Mutating a minibinder against a dioxygenase LigA domain protein

The target is the extradiol ring-cleavage dioxygenase LigAB LigA subunit domain-containing protein from a Chloroflexota bacterium.

Target sequence: MSLRALIDVTTKLMTDGEYRNLLVNDPEAALGQFNLSPGEREAVRSRDQWLLEECGLEEWTARWMTSLR

Starting binder sequence: MSRVKREARRLKRKIRRLLRAARRLNRRDPGNPYIALAVNMLKIFLRQLDGMSDEDDEDDVKYIKNIAKKYAEWLEKQRREQRRRRRRRRRRRR

Co-folded model of the target and the binder:
């Protein structure tokens, strides 16, 4: 399972406001661009801190992701 | 020292420079969650590079190098945006 895909998604969420909107409005389209495992996909789709940390994402970064709306 | 370790060392120096730049931007815009994330991610990259001592890590060094370039480009955009805002605030009416 590759943490790189989670880092890539996090980086795109940081740098690209339109991608942030896409994740909210069409998560399957947003996440299909990345080689995420099913668990990683669900963690990002739900923006659930516990699931993100189980995938290996660092705690502060996972909390940051939960605040995206 | 191996080639990979030398490259990792050079990359750490570059990331430390980026981290200093990101911290300066964060100080100027402390409520910006994206700059705060950049600071945190650069720290993570440094920790990952510190754990590398194996030539099998060459692909990881390359990955971190490529992702760090994205952070460098984004941080430069933020620096330019902050300079534009400061210039606009200094404009006088008339």
């Amino acid at each position: 399972m590759s943490l790189r895909a989670l880092i890539d998604v996090t980086t795109k969420l940081m740098t690209d406001g339109e991608y942030r909107n896409l994740l909210v409005n069409d998560p399957e389209a947003a996440l299909g661009q990345f080689n995420l495992s099913p668990g990683e996909r669900e963690a990002v789709r739900s923006r659930d801190q516990w699931l993100l940390e189980e995938c290996g994402l660092e705690e502060w970064t996972a909390r940051w992701m939960t605040s995206l709306r | 020292m191996s080639r990979v370790k030398r490259e990792a060392r050079r990359l750490k120096r570059k990331i430390r420079r980026l981290l200093r730049a990101a911290r300066r931007l964060n100080r100027r815009d402390p409520g910006n969650p994206y700059i705060a994330l950049a600071v945190n991610m650069l720290k993570i990259f440094l920790r990952q590079l510190d754990g590398m001592s194996d030539e099998d890590d060459e692909d990881d060094v390359k990955y971190i190098k490529n992702i760090a370039k994205k952070y460098a480009e984004w941080l430069e955009k933020q620096r330019r945006e902050q300079r534009r805002r400061r210039r606009r605030r200094r404009r006088r009416r008339r």

All structures and binding effects described here are computed predictions, and none has been measured.

The first variant makes Y34L, A36Q and I44Q in the binder's second helix. Y34 lies against target M14, R20 and W64 and hydrogen bonds to R20, A36 rests on target W60, and I44 meets target E58. Predicted binding is improved over the start, so this becomes the incumbent. L34 keeps the same three neighbors without the hydrogen bond, Q36 stays on W60, and Q44 only brushes the target. Binder L37 and M41 gain contacts with target T61 and T10 respectively, while binder P33 and N40 lose their hydrogen bonds across the interface. Better packing may outweigh those losses, though no single mutation can be credited.

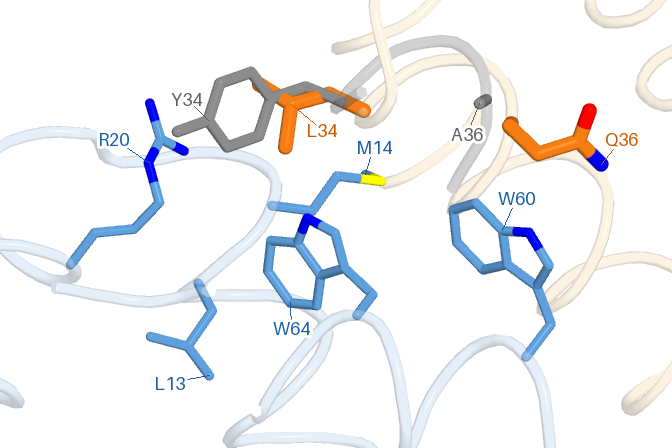
Y34L and A36Q near target M14, R20, W60 and W64, with old side chains gray, new ones orange and target residues blue. These views use one predicted model apiece and draw its polar contacts as dashes; the description keeps to bonds found in a majority of the models.

Next come Y63F, I67T and W74F in the third helix. Y63 touches target M1, R4, I7 and D8, hydrogen bonding to D8 and the R4 backbone. I67 covers target I7 and T11, and W74 covers target M14 and T15. This variant scores below the incumbent. Both phenylalanines keep most or all of the old neighbors, but F63 cannot make the hydrogen bonds and T67 hardly reaches the target. Thinner packing at 67 is one plausible cause.

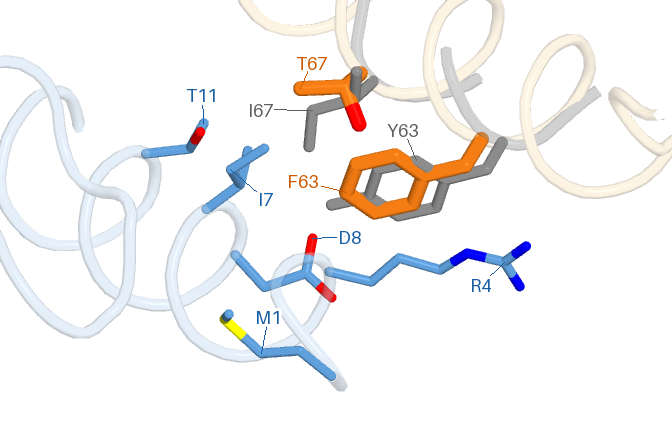
Y63F and I67T beside target M1, R4, I7, D8 and T11.

Another variant combines L37M, F45Y and I64M. L37 sits among target T10, M14, W60, T61 and W64, F45 leans on target I7, and I64 grazes target M1. Predicted binding is greatly reduced. The binder cannot be placed reliably on the target, so there are no new contacts to explain why.

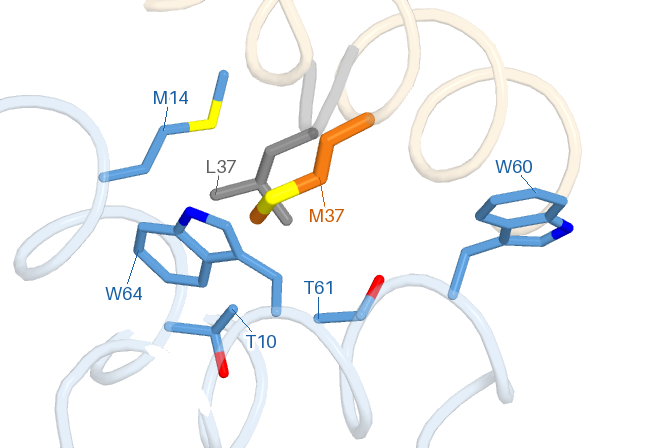
L37M with target T10, M14, W60, T61 and W64.

L37M is then paired with M41F, changing that same pocket leucine and the methionine one turn along, which touches target I7 and T10. The pair is predicted to be strongly deleterious. M37 loses target T10 and W60, while F41 spreads onto target M14 and T61. Methionine may fill the pocket less well than leucine, or the new ring may crowd it.

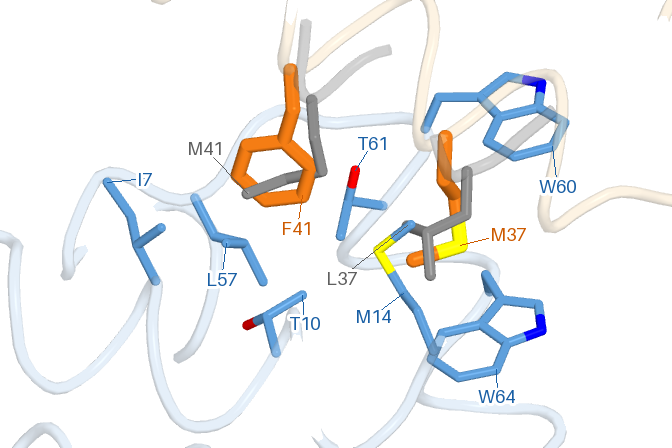
L37M and M41F among target I7, T10, M14, W60, T61 and W64.

The mutations L34F, Y63I and Y71F span both contacting helices. L34 touches target M14, R20 and W64, Y63 bonds to target R4 and D8, and Y71 lies on target T11 and M14 with a hydrogen bond to T11. The result scores far below the incumbent. No trustworthy bound arrangement emerges, leaving the cause open, although losing both tyrosines could plausibly loosen the third helix's hold.

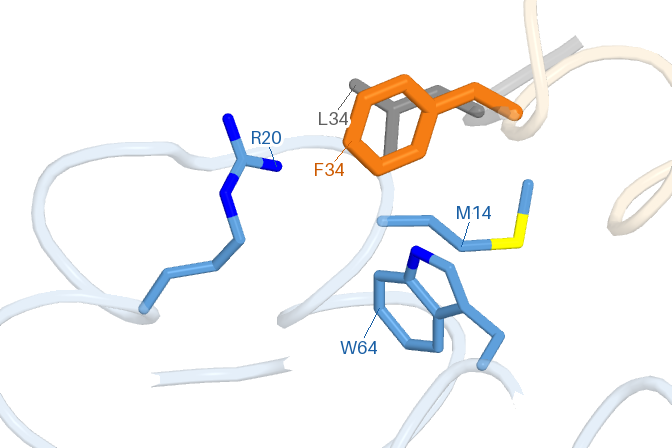
L34F with target M14, R20 and W64.

D59I and I67E swap polar and nonpolar character at two sites in the third helix. D59 makes a backbone hydrogen bond with target R4, and I67 rests against target I7 and T11. Together the mutations are expected to reduce affinity sharply. I59 only skims R4. E67 hydrogen bonds to T11 but puts a negative charge close to target D8, and that repulsion probably contributes.

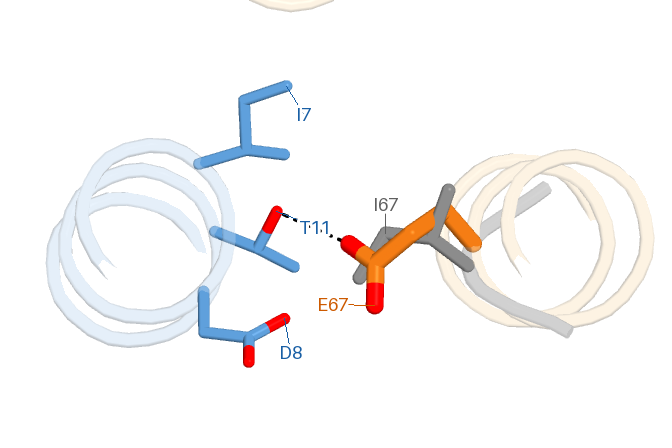
I67E beside target I7, D8 and T11.

The next variant carries L37F, Q48M and Y71F. L37 occupies the pocket by target M14, W60 and W64, Q48 touches target M1, and Y71 bonds to target T11. It is predicted to bind much more weakly. M48 adds contacts with target L3 and I7, but F37 and binder L34 both lose W64, and F71 gives up the hydrogen bond and most of its packing. A ring at 37 may be too bulky, and the missing hydroxyl at 71 may add to the cost.

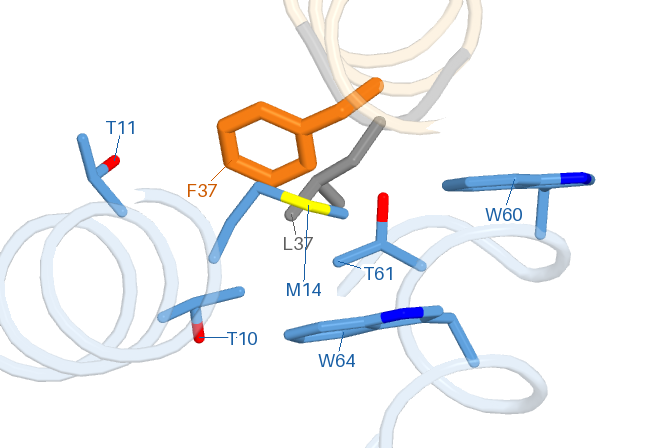
L37F among target T10, T11, M14, W60, T61 and W64.

L34W, Q36R and W74M alter one end of the interface, where L34 meets target M14, R20 and W64, Q36 meets target W60, and W74 meets target M14 and T15. Predicted binding is reduced. W34 and R36 keep the same partners and gain none, while M74 loses T15. This suggests that the broad tryptophan ring is useful at 74, though that mutation is not isolated.

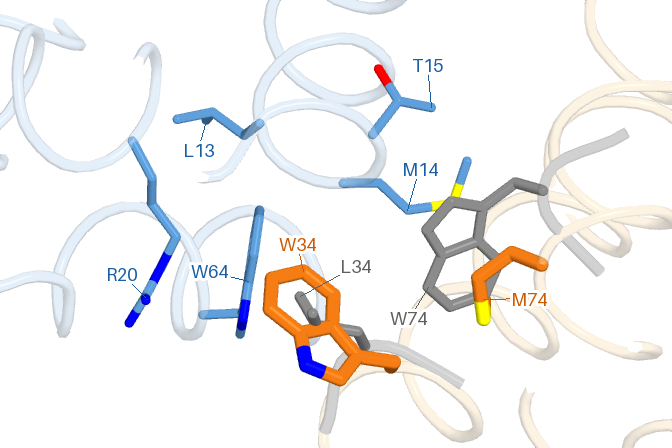
L34W and W74M near target M14, T15, R20 and W64.

With I64L and I67P, the residues replaced are I64, in faint contact with target M1, and I67, seated on target I7 and T11. The variant scores far below the incumbent. L64 just grazes I7, and P67 keeps I7 but loses T11. Proline lacks the backbone NH that a helix uses for hydrogen bonding, so it probably disturbs the third helix as well as shrinking the contact.

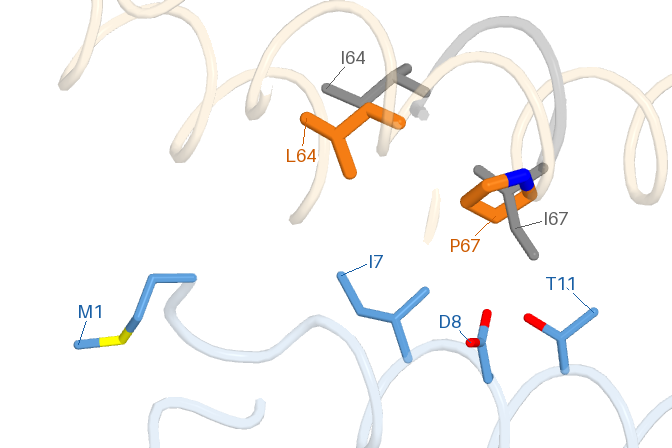
I67P and I64L beside target M1, I7, D8 and T11.

N40H and Y71H put a histidine in each contacting helix. In the incumbent, N40 rests on target W60, and Y71 touches target T11 and M14 and bonds to T11. These mutations are expected to enhance affinity, and both are carried forward in the new incumbent. H40 keeps W60 and adds packing and a hydrogen bond with target E58, while binder Q44 now bonds to the E58 backbone. H71 retains the T11 bond and the M14 contact. A firmer hold on the target's E58 loop is the likely benefit, but the two mutations cannot be separated.

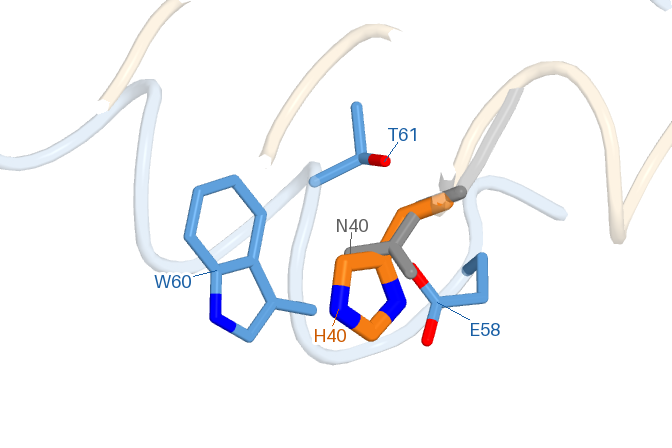
N40H with target E58, W60 and T61.

On this background come L37F, Q44K and K70P. L37 fills its usual pocket, Q44 bonds to the backbone of target G56 and E58, and K70 lightly touches target T11. The combination is predicted to be strongly deleterious. K44 trades the backbone bonds for a salt bridge with E58, P70 rests on T11, and F37 loses target W60 and T61. A poorly fitting ring and a proline within a helix could each outweigh the new charge pair.

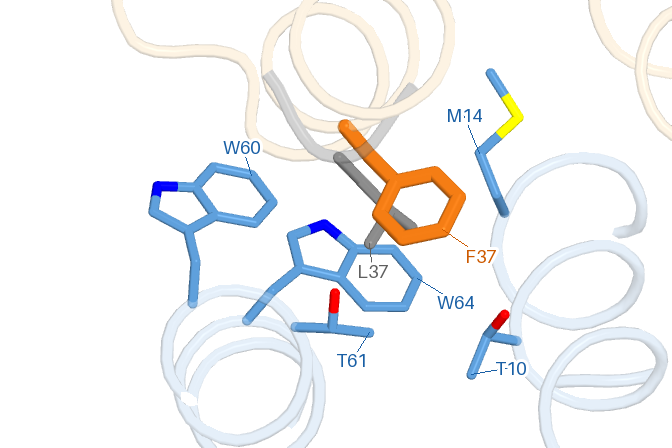
L37F surrounded by target T10, M14, W60, T61 and W64.

M41T, Q44E and R47N run along the second helix. M41 touches target T10, Q44 holds the target loop at G56 and E58, and R47 brushes E58. This variant is predicted to bind more weakly. T41 and E44 make only glancing contacts, and N47 makes no lasting one. The shorter side chain at 41 probably costs packing, and an acid at 44 seems a poor neighbor for the acidic E58.

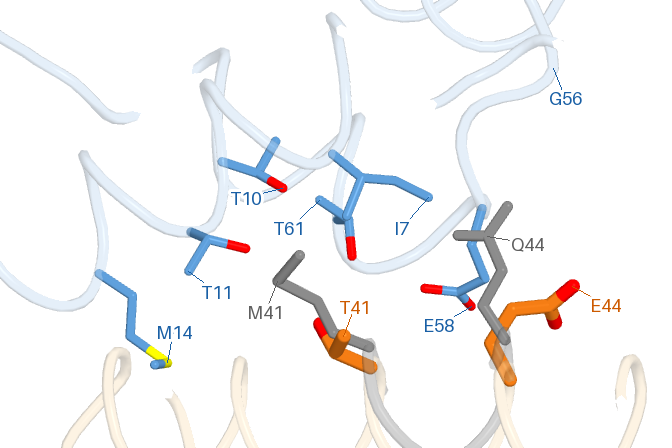
Q44E and M41T near target I7, T10, G56, E58 and T61.

Q48M and Y63F are tried together. Q48 touches target M1, while Y63 spans target M1, R4, I7 and D8 and bonds to R4 and D8. Predicted binding is essentially unchanged, and the incumbent stays. M48 moves onto target L3 and I7, and F63 still lies against R4, I7 and D8 without the hydrogen bonds. Either the ring matters more than its hydroxyl, or the new methionine contacts offset the loss.

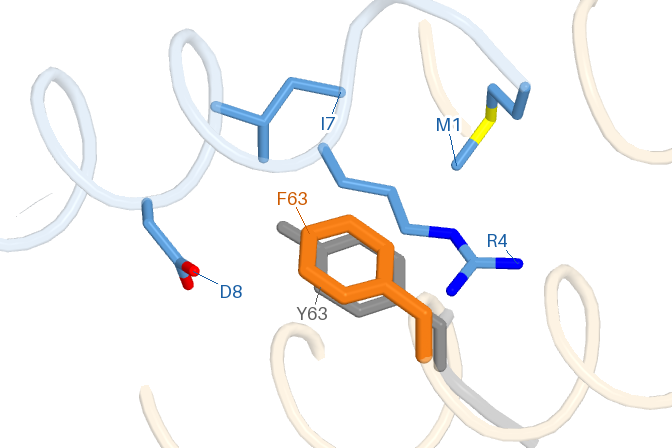
Y63F beside target M1, R4, I7 and D8.

Another variant makes L34V, R47I and D60L. L34 now touches target R20 and W64, R47 skims target E58, and D60 bonds to the backbone of target M1 and forms a salt bridge with target R4. It scores below the incumbent. V34 contacts target M14 instead of its former partners, I47 stays marginal, and L60 scarcely reaches R4. Binder Q48 and Y63 also let go of M1, so the loss of the polar anchor at 60 is a reasonable suspect, along with valine's shorter reach.

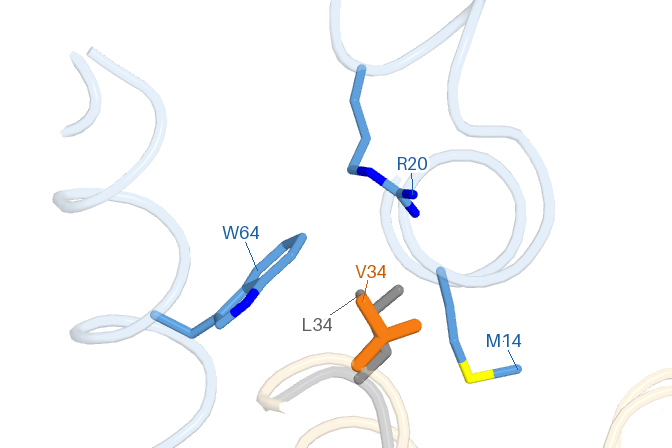
L34V with target M14, R20 and W64.

L34E, L37R and H40K introduce charges along the second helix. L34 lies by target R20 and W64, L37 sits in the adjoining pocket, and H40 bridges target E58 and W60. Predicted binding is greatly reduced. The modelled complex is too uncertain to read contacts from, but burying arginine in a largely nonpolar pocket would probably cost more than any nearby charge pairing returns.

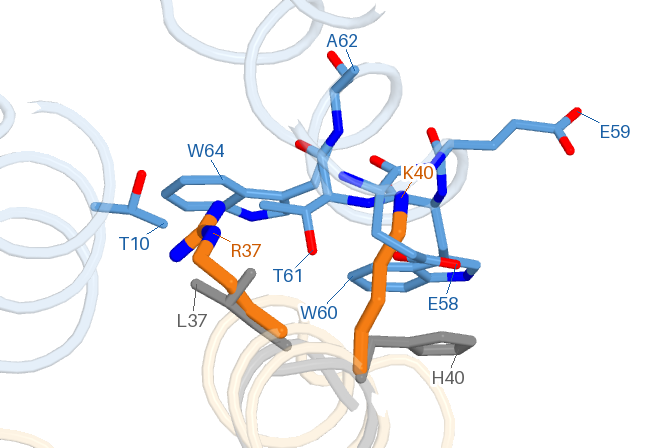
L37R and H40K, laid onto the incumbent's pose, near target T10, E58, W60, T61 and W64.

L37I and H71Y exchange the pocket leucine for its isomer and restore the starting residue at 71. L37 touches target T10, M14, W60, T61 and W64, while H71 bonds to target T11 and touches M14. The variant is predicted to bind much more weakly. I37 loses only T10, and Y71 keeps the T11 bond, so the contacts hardly explain so large a drop. Because an earlier incumbent carries Y71, suspicion falls on isoleucine's branching next to the backbone, though this remains an inference.

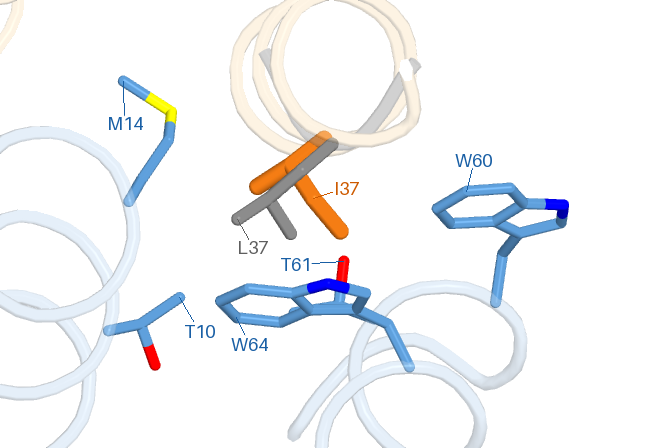
L37I among target T10, M14, W60, T61 and W64.

The best design overall comes from the tenth variant. It carries Y34L, A36Q, N40H, I44Q and Y71H, scores above the start, and has a confidently predicted interface.

Final binder sequence: MSRVKREARRLKRKIRRLLRAARRLNRRDPGNPLIQLAVHMLKQFLRQLDGMSDEDDEDDVKYIKNIAKKHAEWLEKQRREQRRRRRRRRRRRR

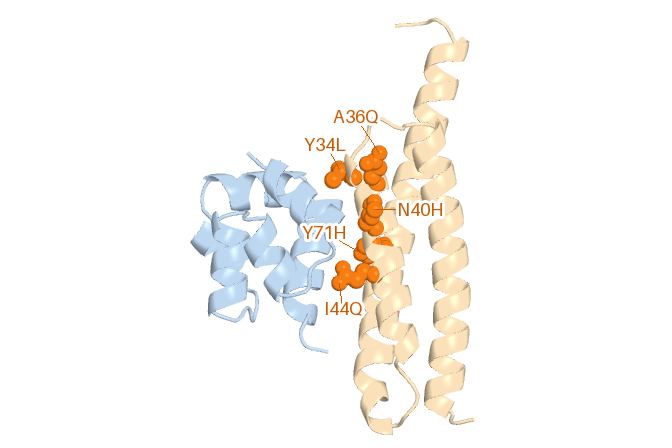
The final complex, with the target pale blue, the binder pale orange and side chains that differ from the start as orange spheres.

For this target, the predictions favor leucine at binder position 37, in the pocket formed by target T10, M14, W60, T61 and W64. Every variant replacing it scores far below its incumbent, although each also carries other mutations. Around it they favor leucine at 34, methionine at 41 and tryptophan at 74, with glutamine accepted at 36. Toward the target's G56 to E58 loop, they favor hydrogen bonding side chains, namely histidine at 40 and glutamine at 44.

Along the target's first helix, the predictions favor isoleucine at binder position 67, an aromatic ring at 63, a hydrogen bond partner for target T11 such as histidine at 71, and aspartate at 60 facing target R4. They argue against reshaping or charging position 37, placing acids beside target D8 or E58, shrinking the nonpolar contact residues at 41, 67 and 74, and putting proline in the binder's third helix.